Engineer: The target is a bacterial ParB/Sulfiredoxin domain-containing protein: MRKQYHFRQVGEDTYIWDVHYLVELSRDFPIEEVLLSDIQELNEAYWFPDTHPTTQQMIEHFQLIQQADLSYPIILSADGRVMDGMHRVAKAKLLDHLTIKAVRFEITPPANFINIDEDDLDYAD

The starting nanobody is: EVQLVESGGGLVQPGRSLTLSCAASGFKSINPVMGWYRQAPGKQRELVAAISSGGTKYADSVKGRFTISRDNAKNSIYLQMNSLRPEDTALYYCAKIRTYPGVPIDLNKVSYWGQGTQVTVSS

Predicted structure:
């Protein structure tokens, strides 16, 4: 469900991208090796910015990290922020990798939606 | 579709207690962030209490007197209001706060409101 949309707070608005769209737009971008030390989200409360996760929520994320496939590049916005692939970042960090495969937008594409409640977003497929 | 239905309002004397209930339906999310807000005549709507998976928050004016709680089996939230004062007189609204994974919660961003239930505290 969450892997279908990326959310980013911009001022008073929440911008929303369809991750499938981001994957398609970035398909032919050059793949680069990015230092994990440059991925700011490793030092942020990325999944739980205002709460402490339950044990069950932690287990769910650990399972997703374990299943992550590092052969697929993560997707970075123009300012180097993670739009997709944070479980791959976490896996690479756990494996003591220095770098991770990434594609980066030269210009961050426009959001598909702004301020749509998550209960109103389409999560099919 | 999301629906929020408040109940439990009424006329009570100062110092007495009242329990508000809000039945919620139509949510896809689990444990949405919910709150109680109130609006007195001629005033702006204000937060009274909020509940999330990580805890509760209260307006300073009600702290120690009001308690928000949740019953996930009934898809309901409650507001226990003790030691009621005339200044607690207001229309009380149940609300679902707009939240997104990975975005800090802003209690001023409400996606859905109930119709409200009147609480009047008077002699």
């Amino acid at each position: 469900m969450r892997k279908q949309y990326h959310f980013r707070q911009v001022g008073e608005d929440t911008y929303i991208w369809d991750v499938h769209y981001l994957v398609e737009l970035s398909r032919d971008f050059p793949i680069e090796e990015v230092l994990l030390s440059d991925i700011q989200e490793l030092n942020e409360a990325y999944w739980f910015p205002d709460t402490h996760p339950t044990t069950q929520q932690m287990i769910e994320h650990f399972q997703l990290i374990q299943q992550a496939d590092l052969s697929y590049p993560i997707i970075l916005s123009a300012d180097g922020r993670v739009m997709d692939g944070m479980h791959r970042v976490a896996k690479a960090k756990l494996l003591d990798h220095l770098t991770i495969k990434a594609v980066r937008f030269e210009i961050t594409p426009p959001a598909n939606f702004i301020n749509i409640d998550e209960d109103d977003l389409d999560y099919a497929d | 579709e999301v629906q929020l239905v408040e109940s439990g309002g009424g006329l009570v004397q100062p110092g007495r207690s009242l329990t508000l209930s809000c039945a919620a339906s139509g949510f896809k999310s689990i444990n949405p962030v919910m709150g109680w807000y109130r609006q007195a005549p001629g005033k702006q709507r204000e937060l009274v209490a909020a509940i999330s998976s990580g805890g509760t928050k209260y307006a300073d004016s009600v702290k120690g007197r009001f308690t928000i709680s949740r019953d996930n089996a009934k898809n309901s939230i409650y507001l226990q209001m003790n030691s009621l004062r005339p200044e607690d007189t207001a229309l009380y609204y149940c609300a679902k706060i707009r939240t997104y994974p990975g975005v800090p919660i802003d209690l001023n961003k409400v996606s859905y409101w109930g119709q409200g239930t009147q609480v009047t505290v008077s002699s």

Analyst: All the structures and effects here are predicted by computation, not measured.

Engineer: Numbering each chain sequentially, what do K28Y and S111K do in the binder?

Analyst: They are predicted to be severely damaging. Binder Lys28 in CDR1 originally hydrogen-bonds to target Asp119, and Ser111 in CDR3 to target Asp117. The variant has no reliable placement, so its new contacts are unknown. Tyrosine removes a positive charge beside an acidic patch, while lysine may be too long for serine's place.

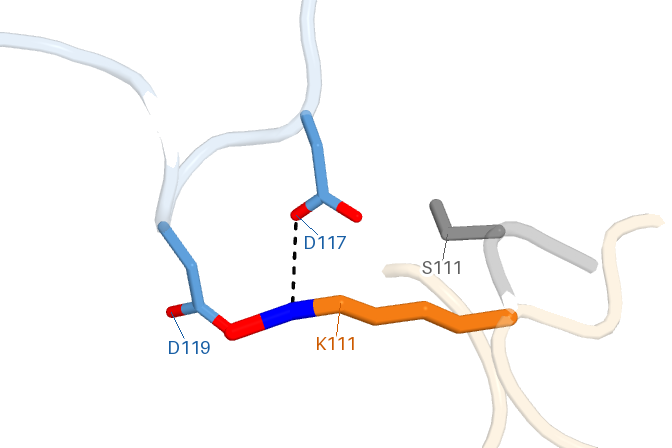
S111K beside target Asp117 and Asp119, with the old side chain gray, the new one orange and target residues blue. Here and below, any dashes link polar atoms that lie close in one sampled model; the text goes by what most predictions agree on, which may be fewer bonds.

Engineer: What about Y100F, I105Q and S111R?

Analyst: That combination is predicted to be damaging, with no dependable pose. Binder Tyr100 normally lies against target Phe7, Thr14, Ile16 and Asn115 through Asp117, hydrogen-bonding to the backbone of Asn115 and Ile116. Phenylalanine lacks the hydroxyl for those bonds. Changing Ile105, which rests on target Asp50, or Ser111 could also contribute.

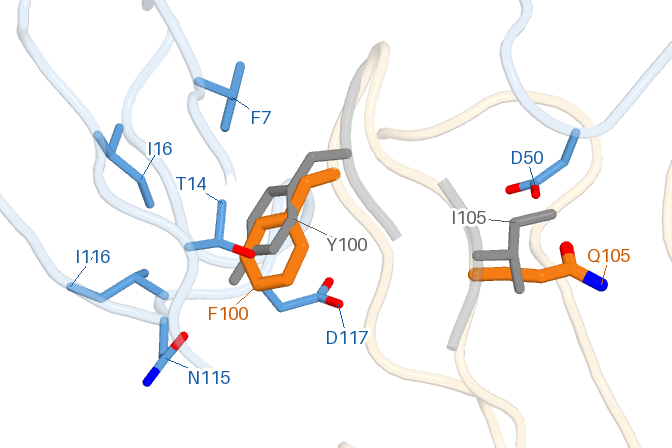
Y100F and I105Q with target Phe7, Asp50, Asn115 and Ile116.

Engineer: How do F27Y, R98K and Y112F fare?

Analyst: Though conservative, they are predicted to be damaging, and the pose becomes uncertain. Binder Phe27 only grazes target Asp119, but Arg98 lies along target Asn115 and Asp117, and Tyr112 hydrogen-bonds to target Asp120. Losing arginine's flat tip or tyrosine's hydroxyl may loosen that fit.

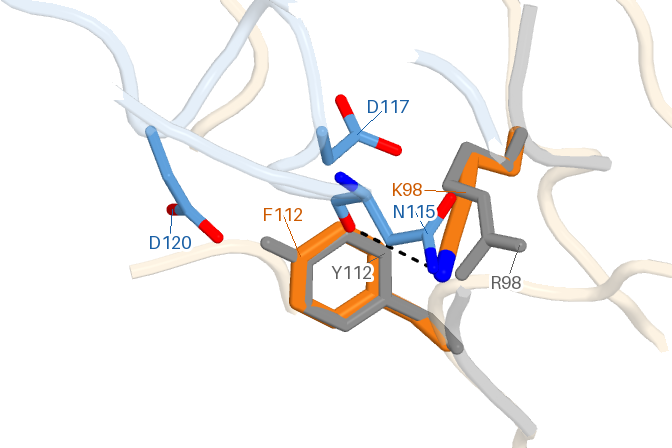
R98K and Y112F near target Asn115, Asp117 and Asp120.

Engineer: And S29R, T99Y and Y100M?

Analyst: These are predicted to be strongly damaging. Binder Ser29 hydrogen-bonds to target Asp119, and Thr99 just reaches target Glu118. Larger residues may crowd both spots while methionine gives up Tyr100's ring and hydroxyl, though no trustworthy complex emerges to show it.

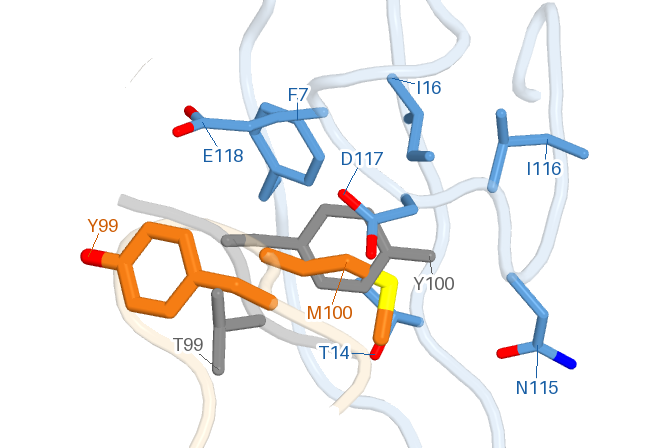
Y100M and T99Y with target Phe7, Ile116 and Glu118.

Engineer: What happens with S29T, Y100V and K109R?

Analyst: This set is also predicted to be severely damaging, without a settled pose. Threonine could preserve Ser29's hydrogen bond, and arginine could preserve Lys109's salt bridge to target Glu12. Valine cannot match tyrosine's reach, making it the likeliest culprit, though it is not isolated.

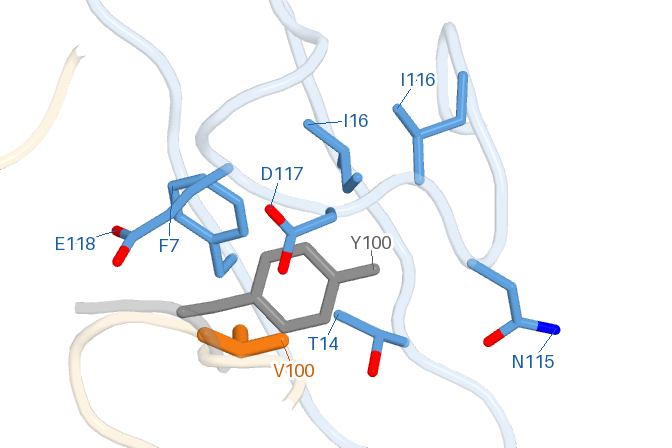
Y100V among target Phe7, Thr14, Asn115 and Ile116.

Engineer: Suppose the substitutions are S29I, K96E and Y100N.

Analyst: They are predicted to be highly damaging, and the binder cannot be placed reliably. Binder Lys96 forms salt bridges with target Asp117 and Asp119, so glutamate probably turns attraction into repulsion. The binder also loses Ser29's hydroxyl and Tyr100's aromatic surface.

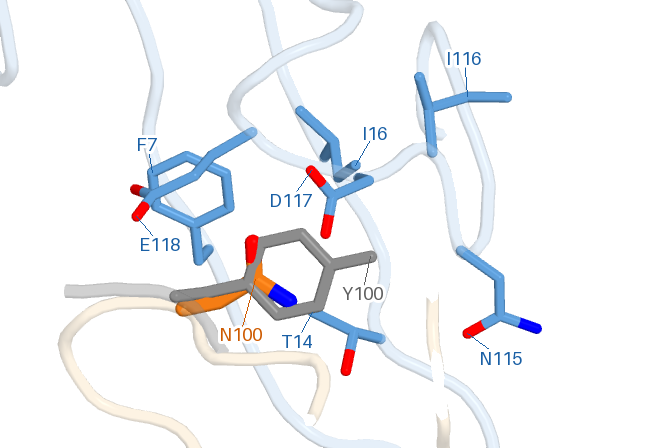
Y100N, overlaid on the earlier pose, near target Phe7, Asn115 and Ile116.

Engineer: What of S52L, Y100I and P104N?

Analyst: Together they are predicted to be damaging, so the starting sequence remains the working design. Binder Ser52 has no consistent target contact, whereas Pro104 rests against target Pro49. Isoleucine keeps position 100 hydrophobic but cannot supply tyrosine's hydrogen bonds. The new arrangement is too uncertain to interpret.

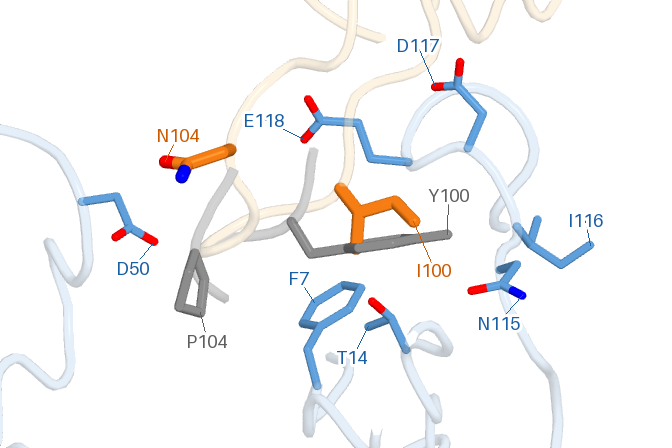
Y100I and P104N with target Phe7, Asp50 and Asn115.

Engineer: How about G102Y and P104K?

Analyst: The pair is predicted to be advantageous and enters the working design. Binder Gly102 hardly reaches the target, but Tyr102 settles against target Tyr46, Trp47 and His61, plausibly covering an unused aromatic surface. Position 104 trades target Pro49 for Asp50, contacting it without a salt bridge. Binder Lys109 and Tyr112 lose their packing against target Glu12 and Asp117, respectively.

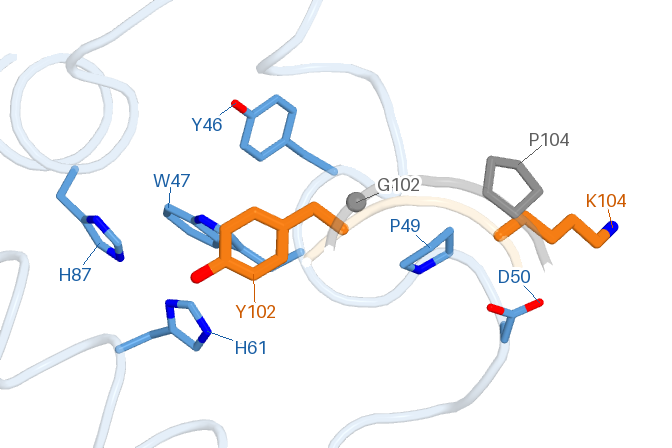
G102Y and P104K beside target Tyr46, Trp47, Pro49, Asp50 and His61.

Engineer: From there, what do P101R and K104P do?

Analyst: They are predicted to be damaging. Binder Arg101 keeps proline's contact with target Phe7 and adds a salt bridge to target Glu118. However, the binder sits differently, with position 104 moving from target Asp50 to Leu64. A new salt bridge need not mean a better interface overall.

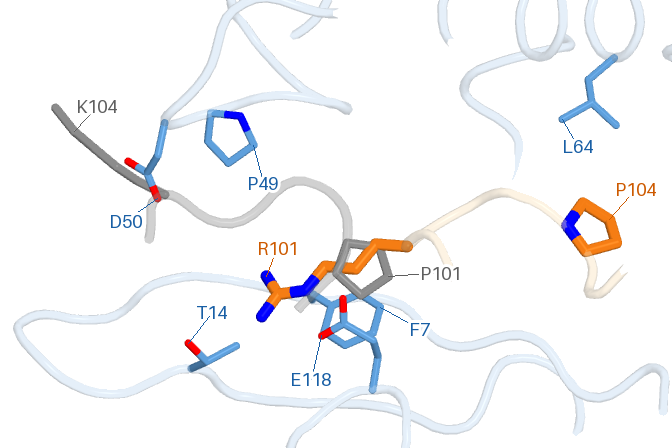
P101R and K104P with target Phe7, Asp50, Leu64 and Glu118.

Engineer: And P101R and K104P together with Y102G?

Analyst: That is predicted to be severely damaging, leaving no credible pose. Glycine removes the ring that meets target Tyr46, Trp47 and His61. Only this substitution separates the variant from the previous one, which suggests that binder Tyr102 helps anchor the loop.

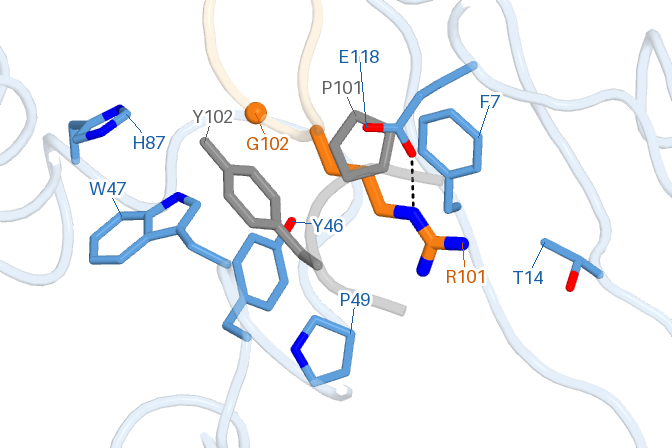
P101R and Y102G near target Phe7, Tyr46, Trp47 and Glu118.

Engineer: What comes of F27L, S53R and Y100M?

Analyst: The combination is predicted to be damaging. Binder Leu27 and Arg53 merely brush target Asp119 and Gln57. Met100 still touches target Phe7, Thr14 and Ile116, but covers less and loses tyrosine's hydrogen bonds. Binder Thr99 gains backbone bonds to target Asp117 and Glu118, while Tyr102 and Ile105 lose packing with target Tyr46 and Asp50. Hydrophobic contact alone seems a poor replacement for Tyr100.

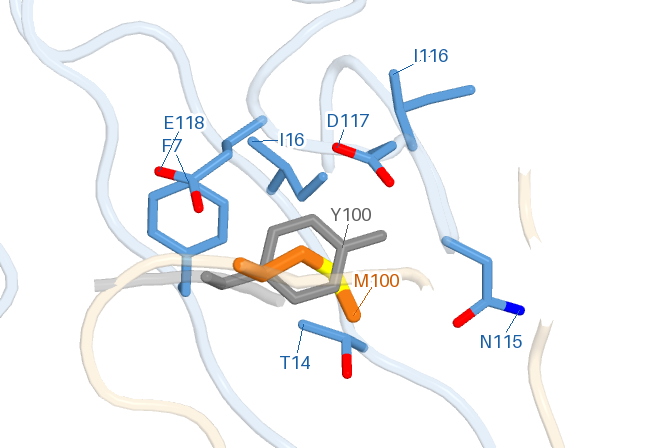
Y100M among target Phe7, Thr14, Asn115 and Ile116.

Engineer: What about V103I, S111N and Y112R?

Analyst: These are predicted to be advantageous, and all join the working design. Binder Ile103 extends valine's contact with target Phe7 along the strand to Arg8 and Gln9. Asn111 stays against target Asp117 without serine's hydrogen bond, and Arg112 replaces a hydrogen bond to target Asp120 with a salt bridge. Thr99 also gains backbone bonds to target Asp117 and Glu118. Fuller packing and charge pairing may share the credit.

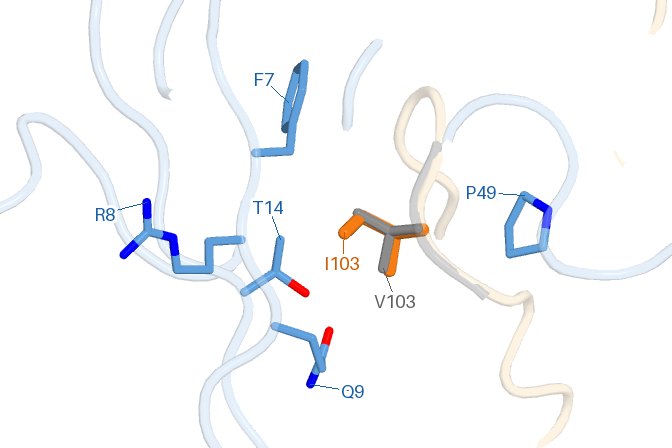
V103I beside target Phe7, Arg8 and Gln9.

Engineer: How do S29T, R98E and K104G compare?

Analyst: They are predicted to be strongly damaging, with no clear docking arrangement. Binder Arg98 hydrogen-bonds to target Asn115 and lies against Asp117, where glutamate would probably be repelled. Gly104 removes the side chain touching target Asp50. The effect of Thr29 near target Asp119 cannot be separated out.

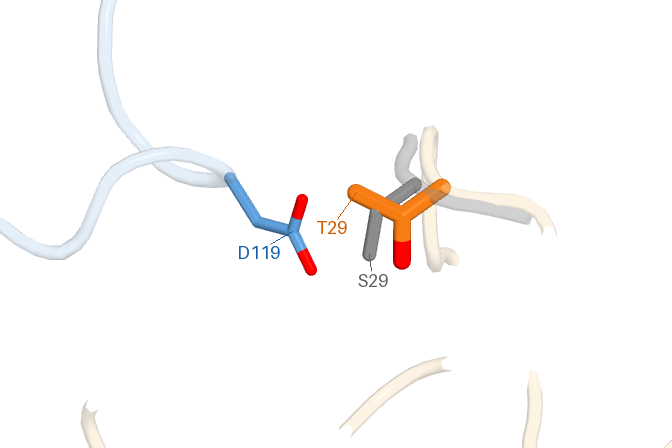
S29T, overlaid on the earlier pose, beside target Asp119.

Engineer: And K28Y, K96N and Y102L?

Analyst: This variant's substitutions are predicted to be highly damaging too. They remove the Lys28 amine that bonds to the backbone of target Asp119 and Leu121, the Lys96 charge that pairs with target Asp117 and Asp119, and the Tyr102 ring against target Trp47 and His61. No convincing pose remains, perhaps because separate patches weaken together.

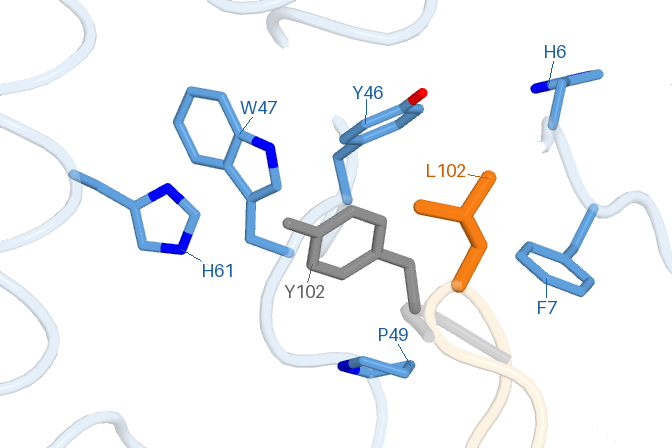
Y102L, overlaid on the earlier pose, near target Tyr46, Trp47 and His61.

Engineer: What do N31I, P32R and P101R give?

Analyst: They are predicted to be advantageous and are carried into the working design. Binder Arg32 forms a salt bridge with target Glu118, where proline had no lasting contact. Arg101 stays against target Phe7 and hydrogen-bonds to Glu118 through its backbone, plausibly using the amide hydrogen that proline lacks. Position 31 has no regular contact before or after, and Lys28 loses its hold on target Asp119 and Leu121. Since P101R also appears in damaging combinations, its value may depend on context.

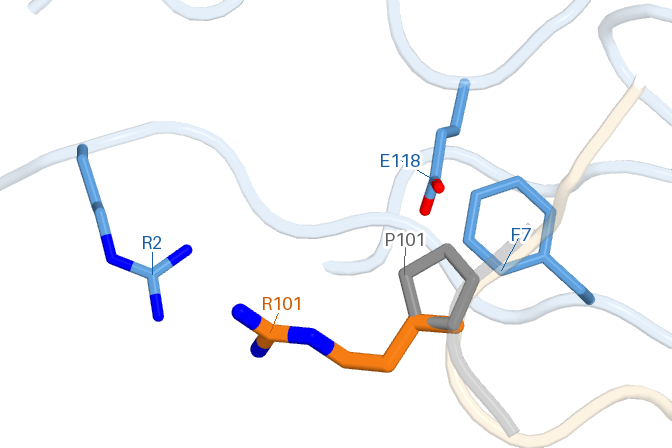
P101R with target Arg2, Phe7 and Glu118.

Engineer: What happens with R32P, R101P and Y102G?

Analyst: These reversions are predicted to be damaging. Binder Pro32 loses the salt bridge to target Glu118, Pro101 touches that residue without a hydrogen bond, and Gly102 only skims the aromatic patch. Thr99's backbone bonds also disappear. Renewed contacts from Lys28 to target Asp119 and Tyr100 to target Ile16 apparently do not compensate.

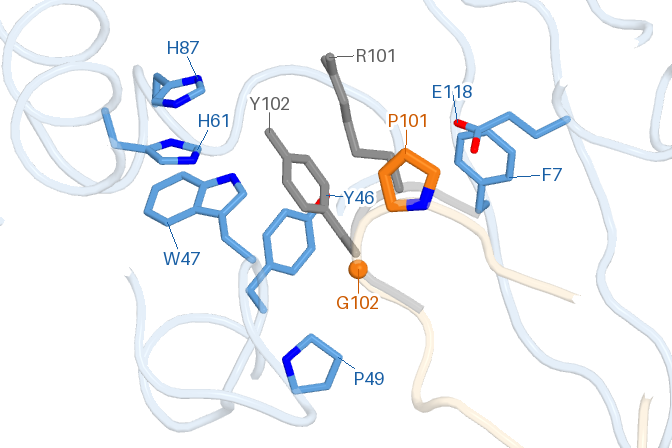
Y102G and R101P near target Phe7, Tyr46, Trp47, His61 and Glu118.

Engineer: Which design is best overall?

Analyst: The one carrying N31I, P32R, P101R, G102Y, V103I, P104K, S111N and Y112R. It is predicted to be far better than the start, with a confidently modelled interface: EVQLVESGGGLVQPGRSLTLSCAASGFKSIIRVMGWYRQAPGKQRELVAAISSGGTKYADSVKGRFTISRDNAKNSIYLQMNSLRPEDTALYYCAKIRTYRYIKIDLNKVNRWGQGTQVTVSS

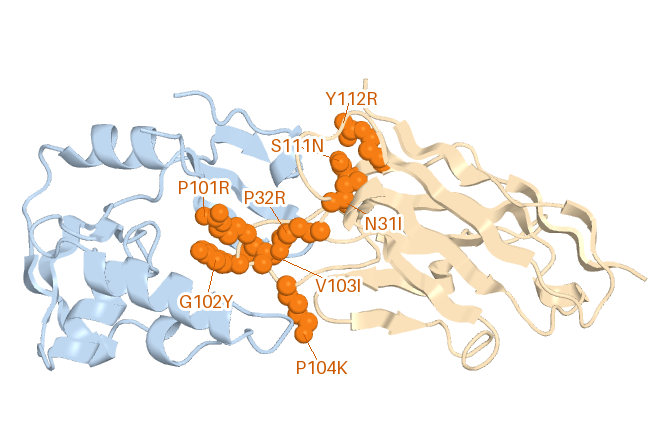
The whole complex, with the target pale blue, the binder pale orange and side chains that differ from the start as orange spheres.

Engineer: So what does this target want from a binder?

Analyst: The predictions favor positive side chains around the target's acidic stretch from Asp117 to Asp120, supplied by binder Arg32, Lys96, Arg98 and Arg112, with backbone hydrogen bonds from positions 99 and 101. Binder Lys109 pairs with target Glu12.

They also favor tyrosine at binder position 100, combining packing with bonds to the target backbone, and at 102, against target Tyr46, Trp47 and His61. Hydrophobic Ile103 suits the strand around target Phe7, while Lys104 and Ile105 cover target Asp50.

They disfavor variants with acidic residues at binder positions 96 or 98, or with Tyr100 or Tyr102 replaced. Because the substitutions come in groups, most of these individual preferences remain inferences.